# Mutating a minibinder against a DUF4440 domain-containing protein

The target is a DUF4440 domain-containing protein from Chloroflexota.

Target sequence: MVNSESKKTNKQQLRAAESGAIRAVQEYMSALNEADHKTLFEKLHTPHIRIAGNDVTIYSTRKELEEDYLPGFMNRAGPSWKYTTLDSVEVLQSSVKKVHLFIQWTRYDEHDRPITTQQALWIMRKIDGRWGAQARSSFAPK

Starting binder: RRRYLVNNIAEANRPDITLAEAEALYREQREAREEMAEVGDVREVDRSLAILRDRIAELRARQ

The predicted pose of the binder on its target:
Amino acid sequence: MVNSESKKTNKQQLRAAESGAIRAVQEYMSALNEADHKTLFEKLHTPHIRIAGNDVTIYSTRKELEEDYLPGFMNRAGPSWKYTTLDSVEVLQSSVKKVHLFIQWTRYDEHDRPITTQQALWIMRKIDGRWGAQARSSFAPK
Amino acid sequence: RRRYLVNNIAEANRPDITLAEAEALYREQREAREEMAEVGDVREVDRSLAILRDRIAELRARQ
């Protein structure tokens, strides 16, 4: 027997999960662009796994993430990078504590010219009340 | 599957975009704003809309 209240609660929980995951990616991008690195790292879980090109990068601890993530990002983005936009987000799969997002992002230089546009899969998780990216697979060459 | 279009900045700034294309992008972005407002932050969508409005005005002035 299906309870009307049960369906409503589960549907509400899934919508909250999708919103939490989407907002976490939006806040990640804003934090990156504003150099709000404390907030940036709060939108990533550890271990954090990035797959791109021929590389698998693992940040096993918060300390590794905080020390190594931005040098890695700056190397990938290059010296012309000024900001990154989130162009689109598609919810592929959702559960109460895990959401798979397919996103498109574009990096821009200081003259608002696109440097590159790429797509990625982001695996978002809610851990200890916080939505963040646990893993992502990027089609960027690095 | 629900897809949320957050911005069209790259397409809006395409040098050879036509007025008709820019107006269509504006309408699409307006519709996407309503969907995004239900699940997330609309600040980037609104920035995209502002850029598109300026682009349309520029293209109209050329006609």

All structures here are computed, and every statement about binding is a prediction from a modeled interface, not a measurement.

## Ile9→Trp, Glu44→Ile and Arg47→Pro

With Ile9→Trp, Glu44→Ile and Arg47→Pro present, the binder's predicted hold loosens drastically, and no reliable pose emerges. Ile9, in the binder's first helix, originally grazes target Tyr108. In its third helix, Glu44 brushes target Thr85 and Leu86, while Arg47 has no lasting contact. Proline could disrupt that helix, but the three effects cannot be separated.

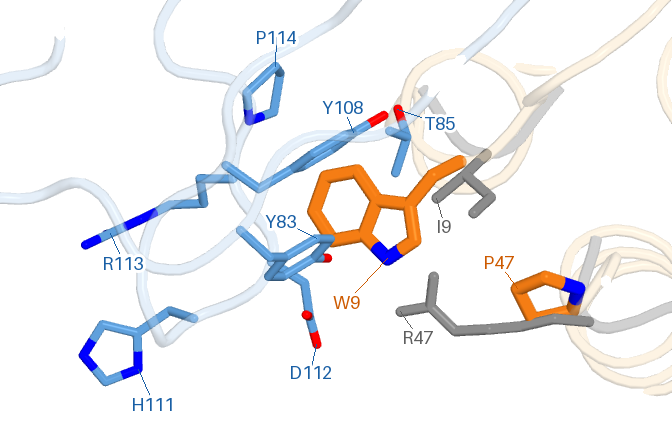
Ile9→Trp and Arg47→Pro laid onto the earlier pose near target Thr85 and Tyr108, with old side chains gray, new ones orange and target residues blue. The close-ups each come from a single predicted structure, whose polar contacts are dashed; a bond that most other predictions lack is treated as absent in the text.

## Arg2→Lys

Here Arg2→Lys keeps predicted binding about steady. This residue lies in the binder's strand, which pairs with a target strand. Lysine keeps the backbone hydrogen bond to target Val91 but loses the salt bridge to Glu18, while binder Arg1 gains packing against target Leu92. The salt bridge seems dispensable, or perhaps compensated. Arg2 stays.

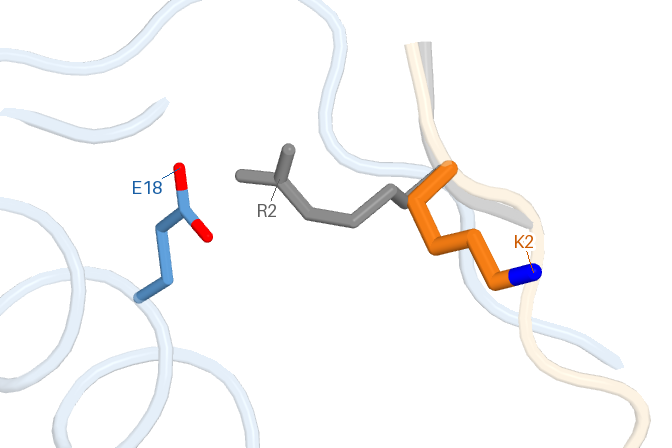
Arg2→Lys beside target Glu18.

## Gly40→Asp

Engagement of the target by the Gly40→Asp mutant is predicted to fall sharply. Gly40 sits in the loop after the binder's second helix, just reaching Arg23 and Gln26 on the target helix. Aspartate might seem a natural partner for that arginine, yet the mutant finds no convincing pose. The loop may need glycine's backbone freedom, or lack room for a side chain.

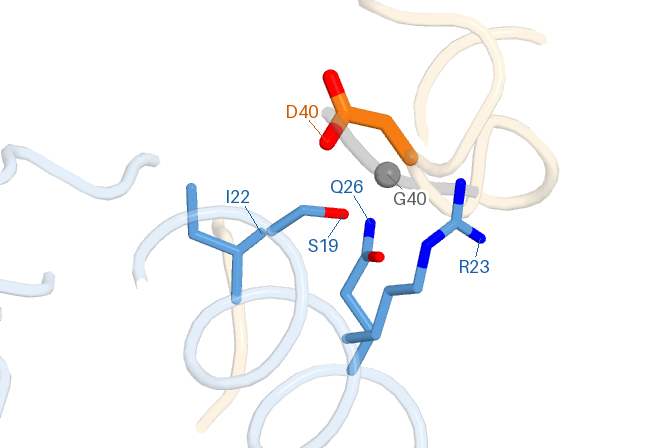
Gly40→Asp laid onto the earlier pose near target Arg23 and Gln26.

## Ala10→Leu

Adding Ala10→Leu should make binding much weaker. Ala10, in the binder's first helix, hydrogen-bonds through its backbone to target Tyr108, and with leucine the complex cannot be modeled confidently. A branched, purely hydrophobic side chain may fit poorly here, though without a pose that is only a guess.

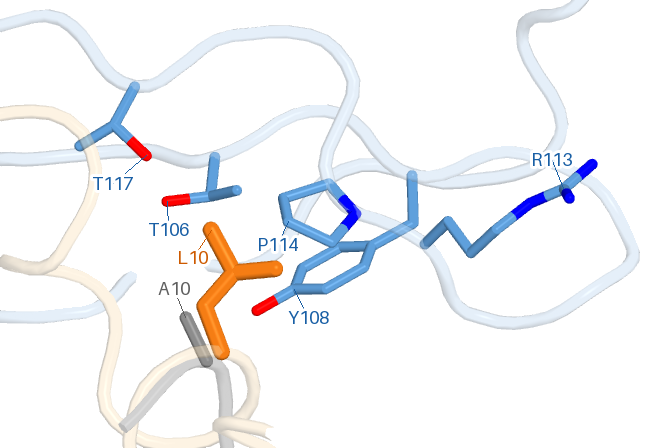
Ala10→Leu laid onto the earlier pose near target Tyr108, Pro114 and Thr117.

## Arg2→Tyr

The Arg2→Tyr mutant is predicted to associate less readily than the best design so far, still the starting binder. Like lysine, tyrosine keeps the backbone bond to target Val91 and loses the Glu18 salt bridge, so that loss alone cannot explain the difference. Tyrosine also removes the positive charge and brings no new packing from binder Arg1, either of which could matter.

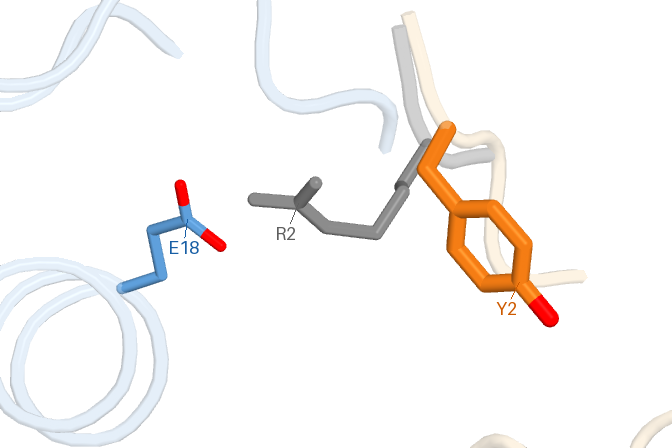
Arg2→Tyr beside target Glu18.

## Arg1→Pro, Arg3→Phe and Met36→Asn

The calculations indicate that Arg1→Pro, Arg3→Phe and Met36→Asn together strongly disfavor the complex, leaving no dependable pose. Beforehand, the binder's terminal Arg1 has no stable partner, strand residue Arg3 lies against target Glu90, and Met36 in the second helix skims target Ile22 and Gln26. Losing a positive charge beside Glu90 or a hydrophobic group beside Ile22 could each be costly.

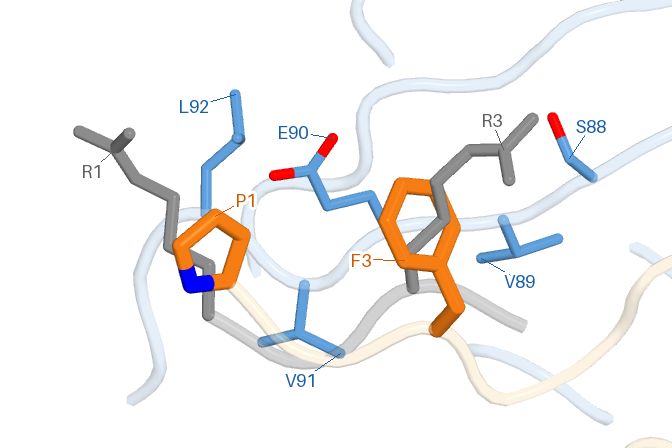
Arg3→Phe and Arg1→Pro along the target strand from Ser88 to Leu92.

## Ala10→Val, Gly40→Pro and Glu44→Ser

With Ala10→Val, Gly40→Pro and Glu44→Ser in place, the modeled grip slackens greatly. No trustworthy pose remains in which to follow the former contacts of binder Ala10 with target Tyr108, Gly40 with the target helix, or Glu44 with Thr85 and Leu86. Proline restricts a loop backbone that glycine leaves free, making it a plausible suspect, though an unproven one.

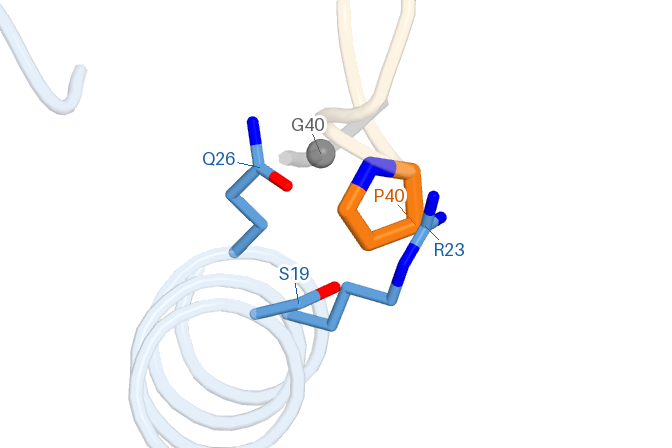
Gly40→Pro laid onto the earlier pose near target Ser19, Arg23 and Gln26.

## Val6→Ile

Here Val6→Ile raises predicted binding. In the loop just past the binder's strand, valine rests on target Leu86 and Asp87. Isoleucine rests on Leu86 and Val89 instead, keeping the backbone bond to Asp87. Its extra carbon probably fills this hydrophobic patch better.

Binder Asn7 trades its side-chain hydrogen bonds to target Leu86 and Asp87 for packing on Thr85, and binder Met36 settles against target Ile22. This mutant becomes the best design so far.

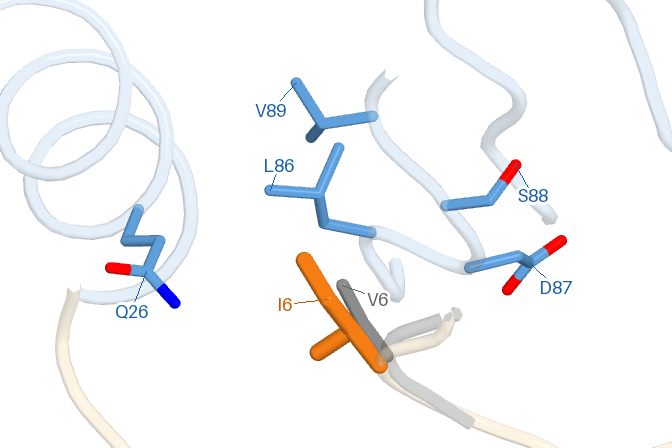
Val6→Ile among target Leu86, Asp87 and Val89.

## Ile6→Phe, Asn7→Pro and Met36→Phe

Engagement by the mutant carrying Ile6→Phe, Asn7→Pro and Met36→Phe is expected to wane markedly. Binder Phe6 spreads across target Gln26 and Leu86 through Val89, and Phe36 adds Gln26 to methionine's contact with Ile22. Binder Asn8 and Gly40 also gain hydrogen bonds, to target Tyr108 and Arg23 respectively.

Pro7, however, loses both the Thr85 packing and the backbone bond to target Asp87. Proline has no amide hydrogen to donate, and broken backbone pairing may outweigh the gains, although Phe6 could also be too bulky.

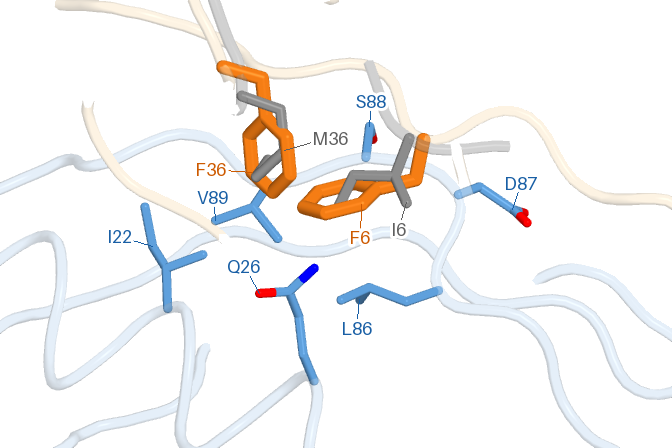
Ile6→Phe and Met36→Phe near target Ile22, Gln26, Leu86 and Val89.

## Gly40→Gln

Adding Gly40→Gln should weaken binding severely. The binder loop's light contact with target Arg23 and Gln26 gives way to a model with no settled pose. Since neutral glutamine fares as poorly as aspartate, space or backbone geometry is a likelier cause than charge.

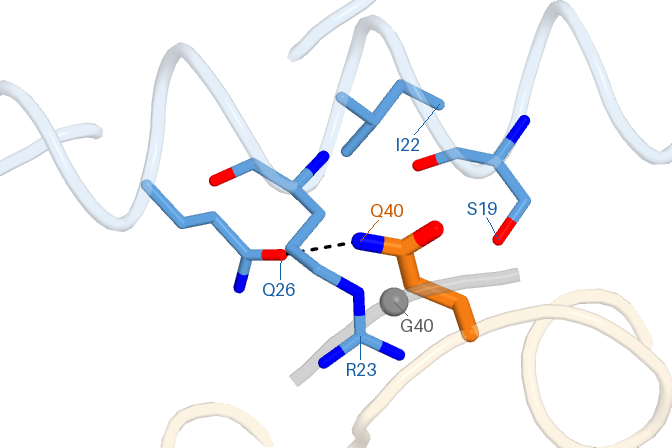
Gly40→Gln near target Ser19, Arg23 and Gln26.

## Glu44→Arg

The Glu44→Arg mutant is predicted to associate far less readily than the best design so far, and cannot be placed reliably. Glu44, in the binder's third helix, only brushes target Thr85, so its contacts do not explain so large an effect. Reversing the charge might disturb the binder's own structure.

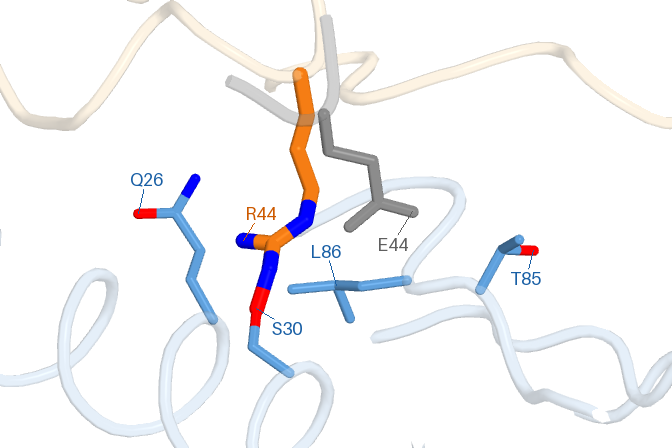
Glu44→Arg near target Thr85 and Leu86.

## Arg3→Ser, Ile6→Leu and Glu44→Lys

By calculation, Arg3→Ser, Ile6→Leu and Glu44→Lys jointly work heavily against complex formation, and no credible pose survives. Serine removes the long side chain lying on target Glu90, and leucine reshapes the group resting on Leu86 and Val89. Lysine repeats the charge reversal at binder position 44, so this mutant says little about the other two mutations.

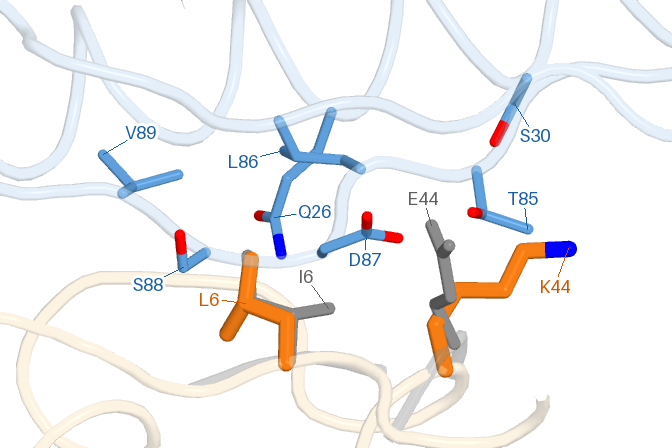
Ile6→Leu and Glu44→Lys near target Thr85, Leu86 and Val89.

## Asn7→Arg, Ile9→Tyr and Val39→Asn

Once Asn7→Arg, Ile9→Tyr and Val39→Asn are present, the predicted hold is far looser and the pose uncertain. All three binder positions touch the target beforehand: Asn7 at Thr85 and Asp87, Ile9 at Tyr108, and Val39, ending the second helix, at Ser19 and Ile22. Two larger side chains might crowd the strand side while asparagine weakens hydrophobic packing on the helix.

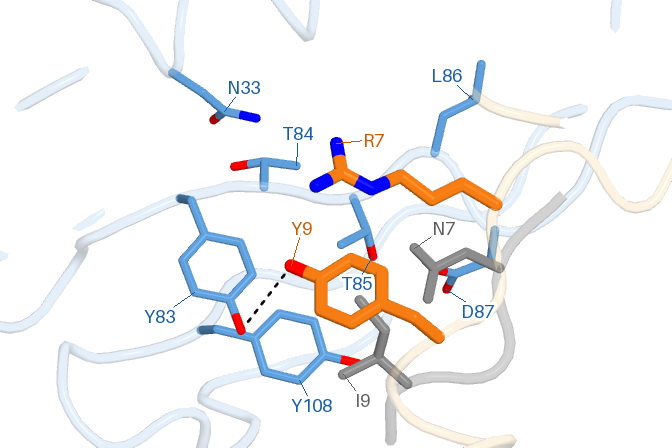
Ile9→Tyr and Asn7→Arg near target Thr85, Asp87 and Tyr108.

## Tyr4→Phe, Met36→Phe and Glu38→Pro

Here Tyr4→Phe, Met36→Phe and Glu38→Pro together raise predicted binding. In the binder's strand, Phe4 keeps tyrosine's packing on target Ile22 and backbone bond to Val89, and now packs against Val89 too. In the second helix, Phe36 covers target Gln26 as well as Ile22, and Pro38 grazes Ser19 and Arg23 where glutamate had no steady contact.

Binder Val39 gains a backbone bond to target Arg23 and Arg1 packs on target Glu90, although binder Arg2 comes close to the like-charged target Arg15. A closer fit to the target helix may explain the gain, but no single mutation can be credited. All three are carried forward.

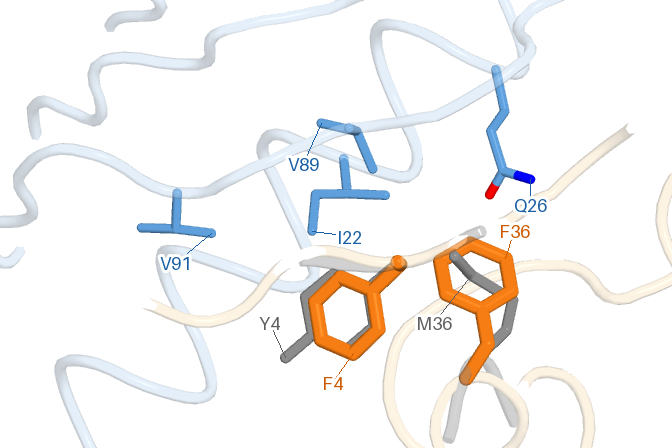
Tyr4→Phe and Met36→Phe near target Ile22, Gln26 and Val89.

## Phe4→Tyr, Ile6→Phe and Val39→Phe

Engagement by the mutant with Phe4→Tyr, Ile6→Phe and Val39→Phe drops steeply in the prediction. Binder Tyr4 gives up packing on target Val89, while Phe6 adds Ile22 to its contacts and Phe36 reaches Arg23. Phe39 leans on target Ser19 but loses valine's backbone bonds to Ser19 and Arg23, and binder Asp41 loses its backbone bond to Gln26. The extra bulk may push this stretch away from the target helix.

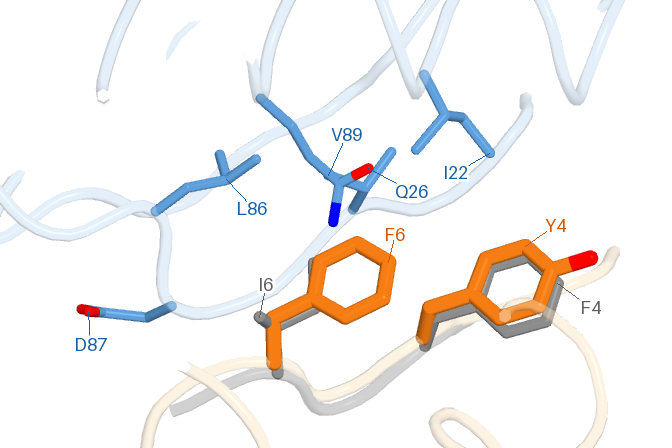
Ile6→Phe and Phe4→Tyr near target Ile22, Leu86 and Val89.

## Phe4→Tyr, Ala10→Arg and Ile51→Ala

Adding Phe4→Tyr, Ala10→Arg and Ile51→Ala should make binding tighter. Binder Tyr4 again packs only on target Ile22, keeping its backbone bond to Val89. Arg10 replaces alanine's backbone bond to target Tyr108 with packing and a hydrogen bond at Thr117. Position 51, in the binder's third helix, has no stable target contact either way, and binder Arg2 is no longer close to target Arg15.

Given leucine's result, position 10 seems to accept a large side chain if it is flexible and polar at the tip, though arginine's own contribution is not isolated. This mutant becomes the best design so far.

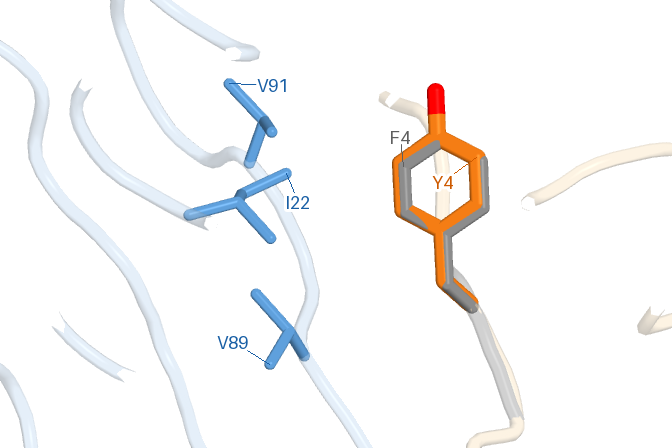
Phe4→Tyr near target Ile22, Val89 and Val91.

## Val39→His

The Val39→His mutant is expected to associate much less readily than the best design so far. Histidine only skims target Arg15, Ser19, Ile22 and Arg23, and the binder's backbone bonds from this position to Ser19 and Arg23 disappear. Phenylalanine lost the same bonds, suggesting that a ring keeps the backbone from approaching closely enough.

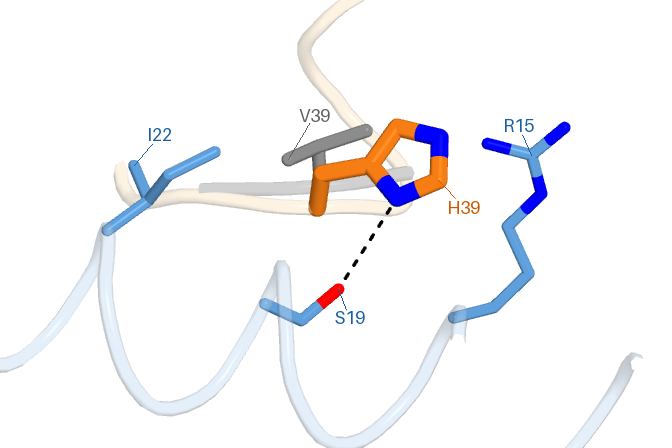
Val39→His near target Arg15, Ser19 and Ile22.

## Tyr4→Phe

The calculations indicate that Tyr4→Phe alone disfavors complex formation. Both binder residues pack on target Ile22 and pair with the Val89 backbone, so the contacts do not reveal why the hydroxyl helps. Tyrosine stays, and the earlier gain that included Phe4 may well have come from its companion mutations.

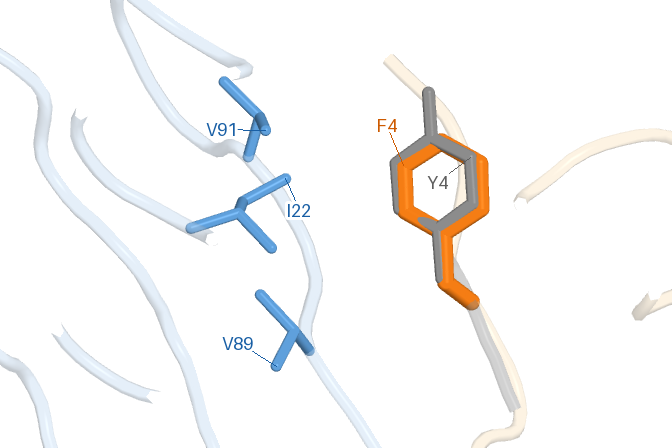
Tyr4→Phe near target Ile22, Val89 and Val91.

## The final design

The best design overall carries Val6→Ile, Ala10→Arg, Met36→Phe, Glu38→Pro and Ile51→Ala. It is predicted to bind far better than the starting binder, with a confidently modeled interface.

Final sequence: RRRYLINNIREANRPDITLAEAEALYREQREAREEFAPVGDVREVDRSLAALRDRIAELRARQ

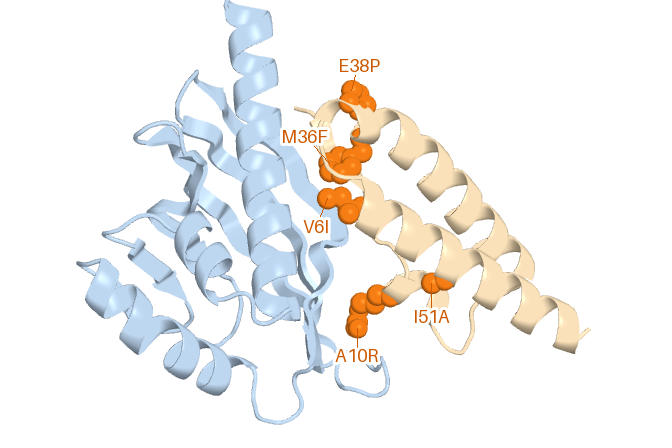
The whole final complex, with the target pale blue, the binder pale orange and side chains that differ from the start shown as orange spheres.

## What this target wants from a binder

Along the target strand, the predictions favor unbroken backbone pairing from binder Arg2, Tyr4, Ile6 and Asn7 to target Val91, Val89 and Asp87. Position 6 does best with isoleucine against Leu86 and Val89, position 4 prefers tyrosine to phenylalanine against Ile22, and position 2 takes arginine or lysine better than tyrosine. Binder Arg1 and Arg3 lie against target Glu90, and Arg10 offers a long polar side chain to Thr117.

Against the target helix, the favored design lays Phe36 over Ile22 and Gln26, while the backbones of Val39 and Asp41 bond to Ser19, Arg23 and Gln26. The models favor compact valine at 39 and glycine at 40. They also favor keeping Glu44, which in the final complex packs on target Thr85 and hydrogen-bonds to the Leu86 backbone.

The predictions argue against replacing Gly40, and against histidine at 39, leucine at 10 or arginine at 44. Proline at 7 and phenylalanine at 6 or 39 also look risky, although they appear only alongside other mutations.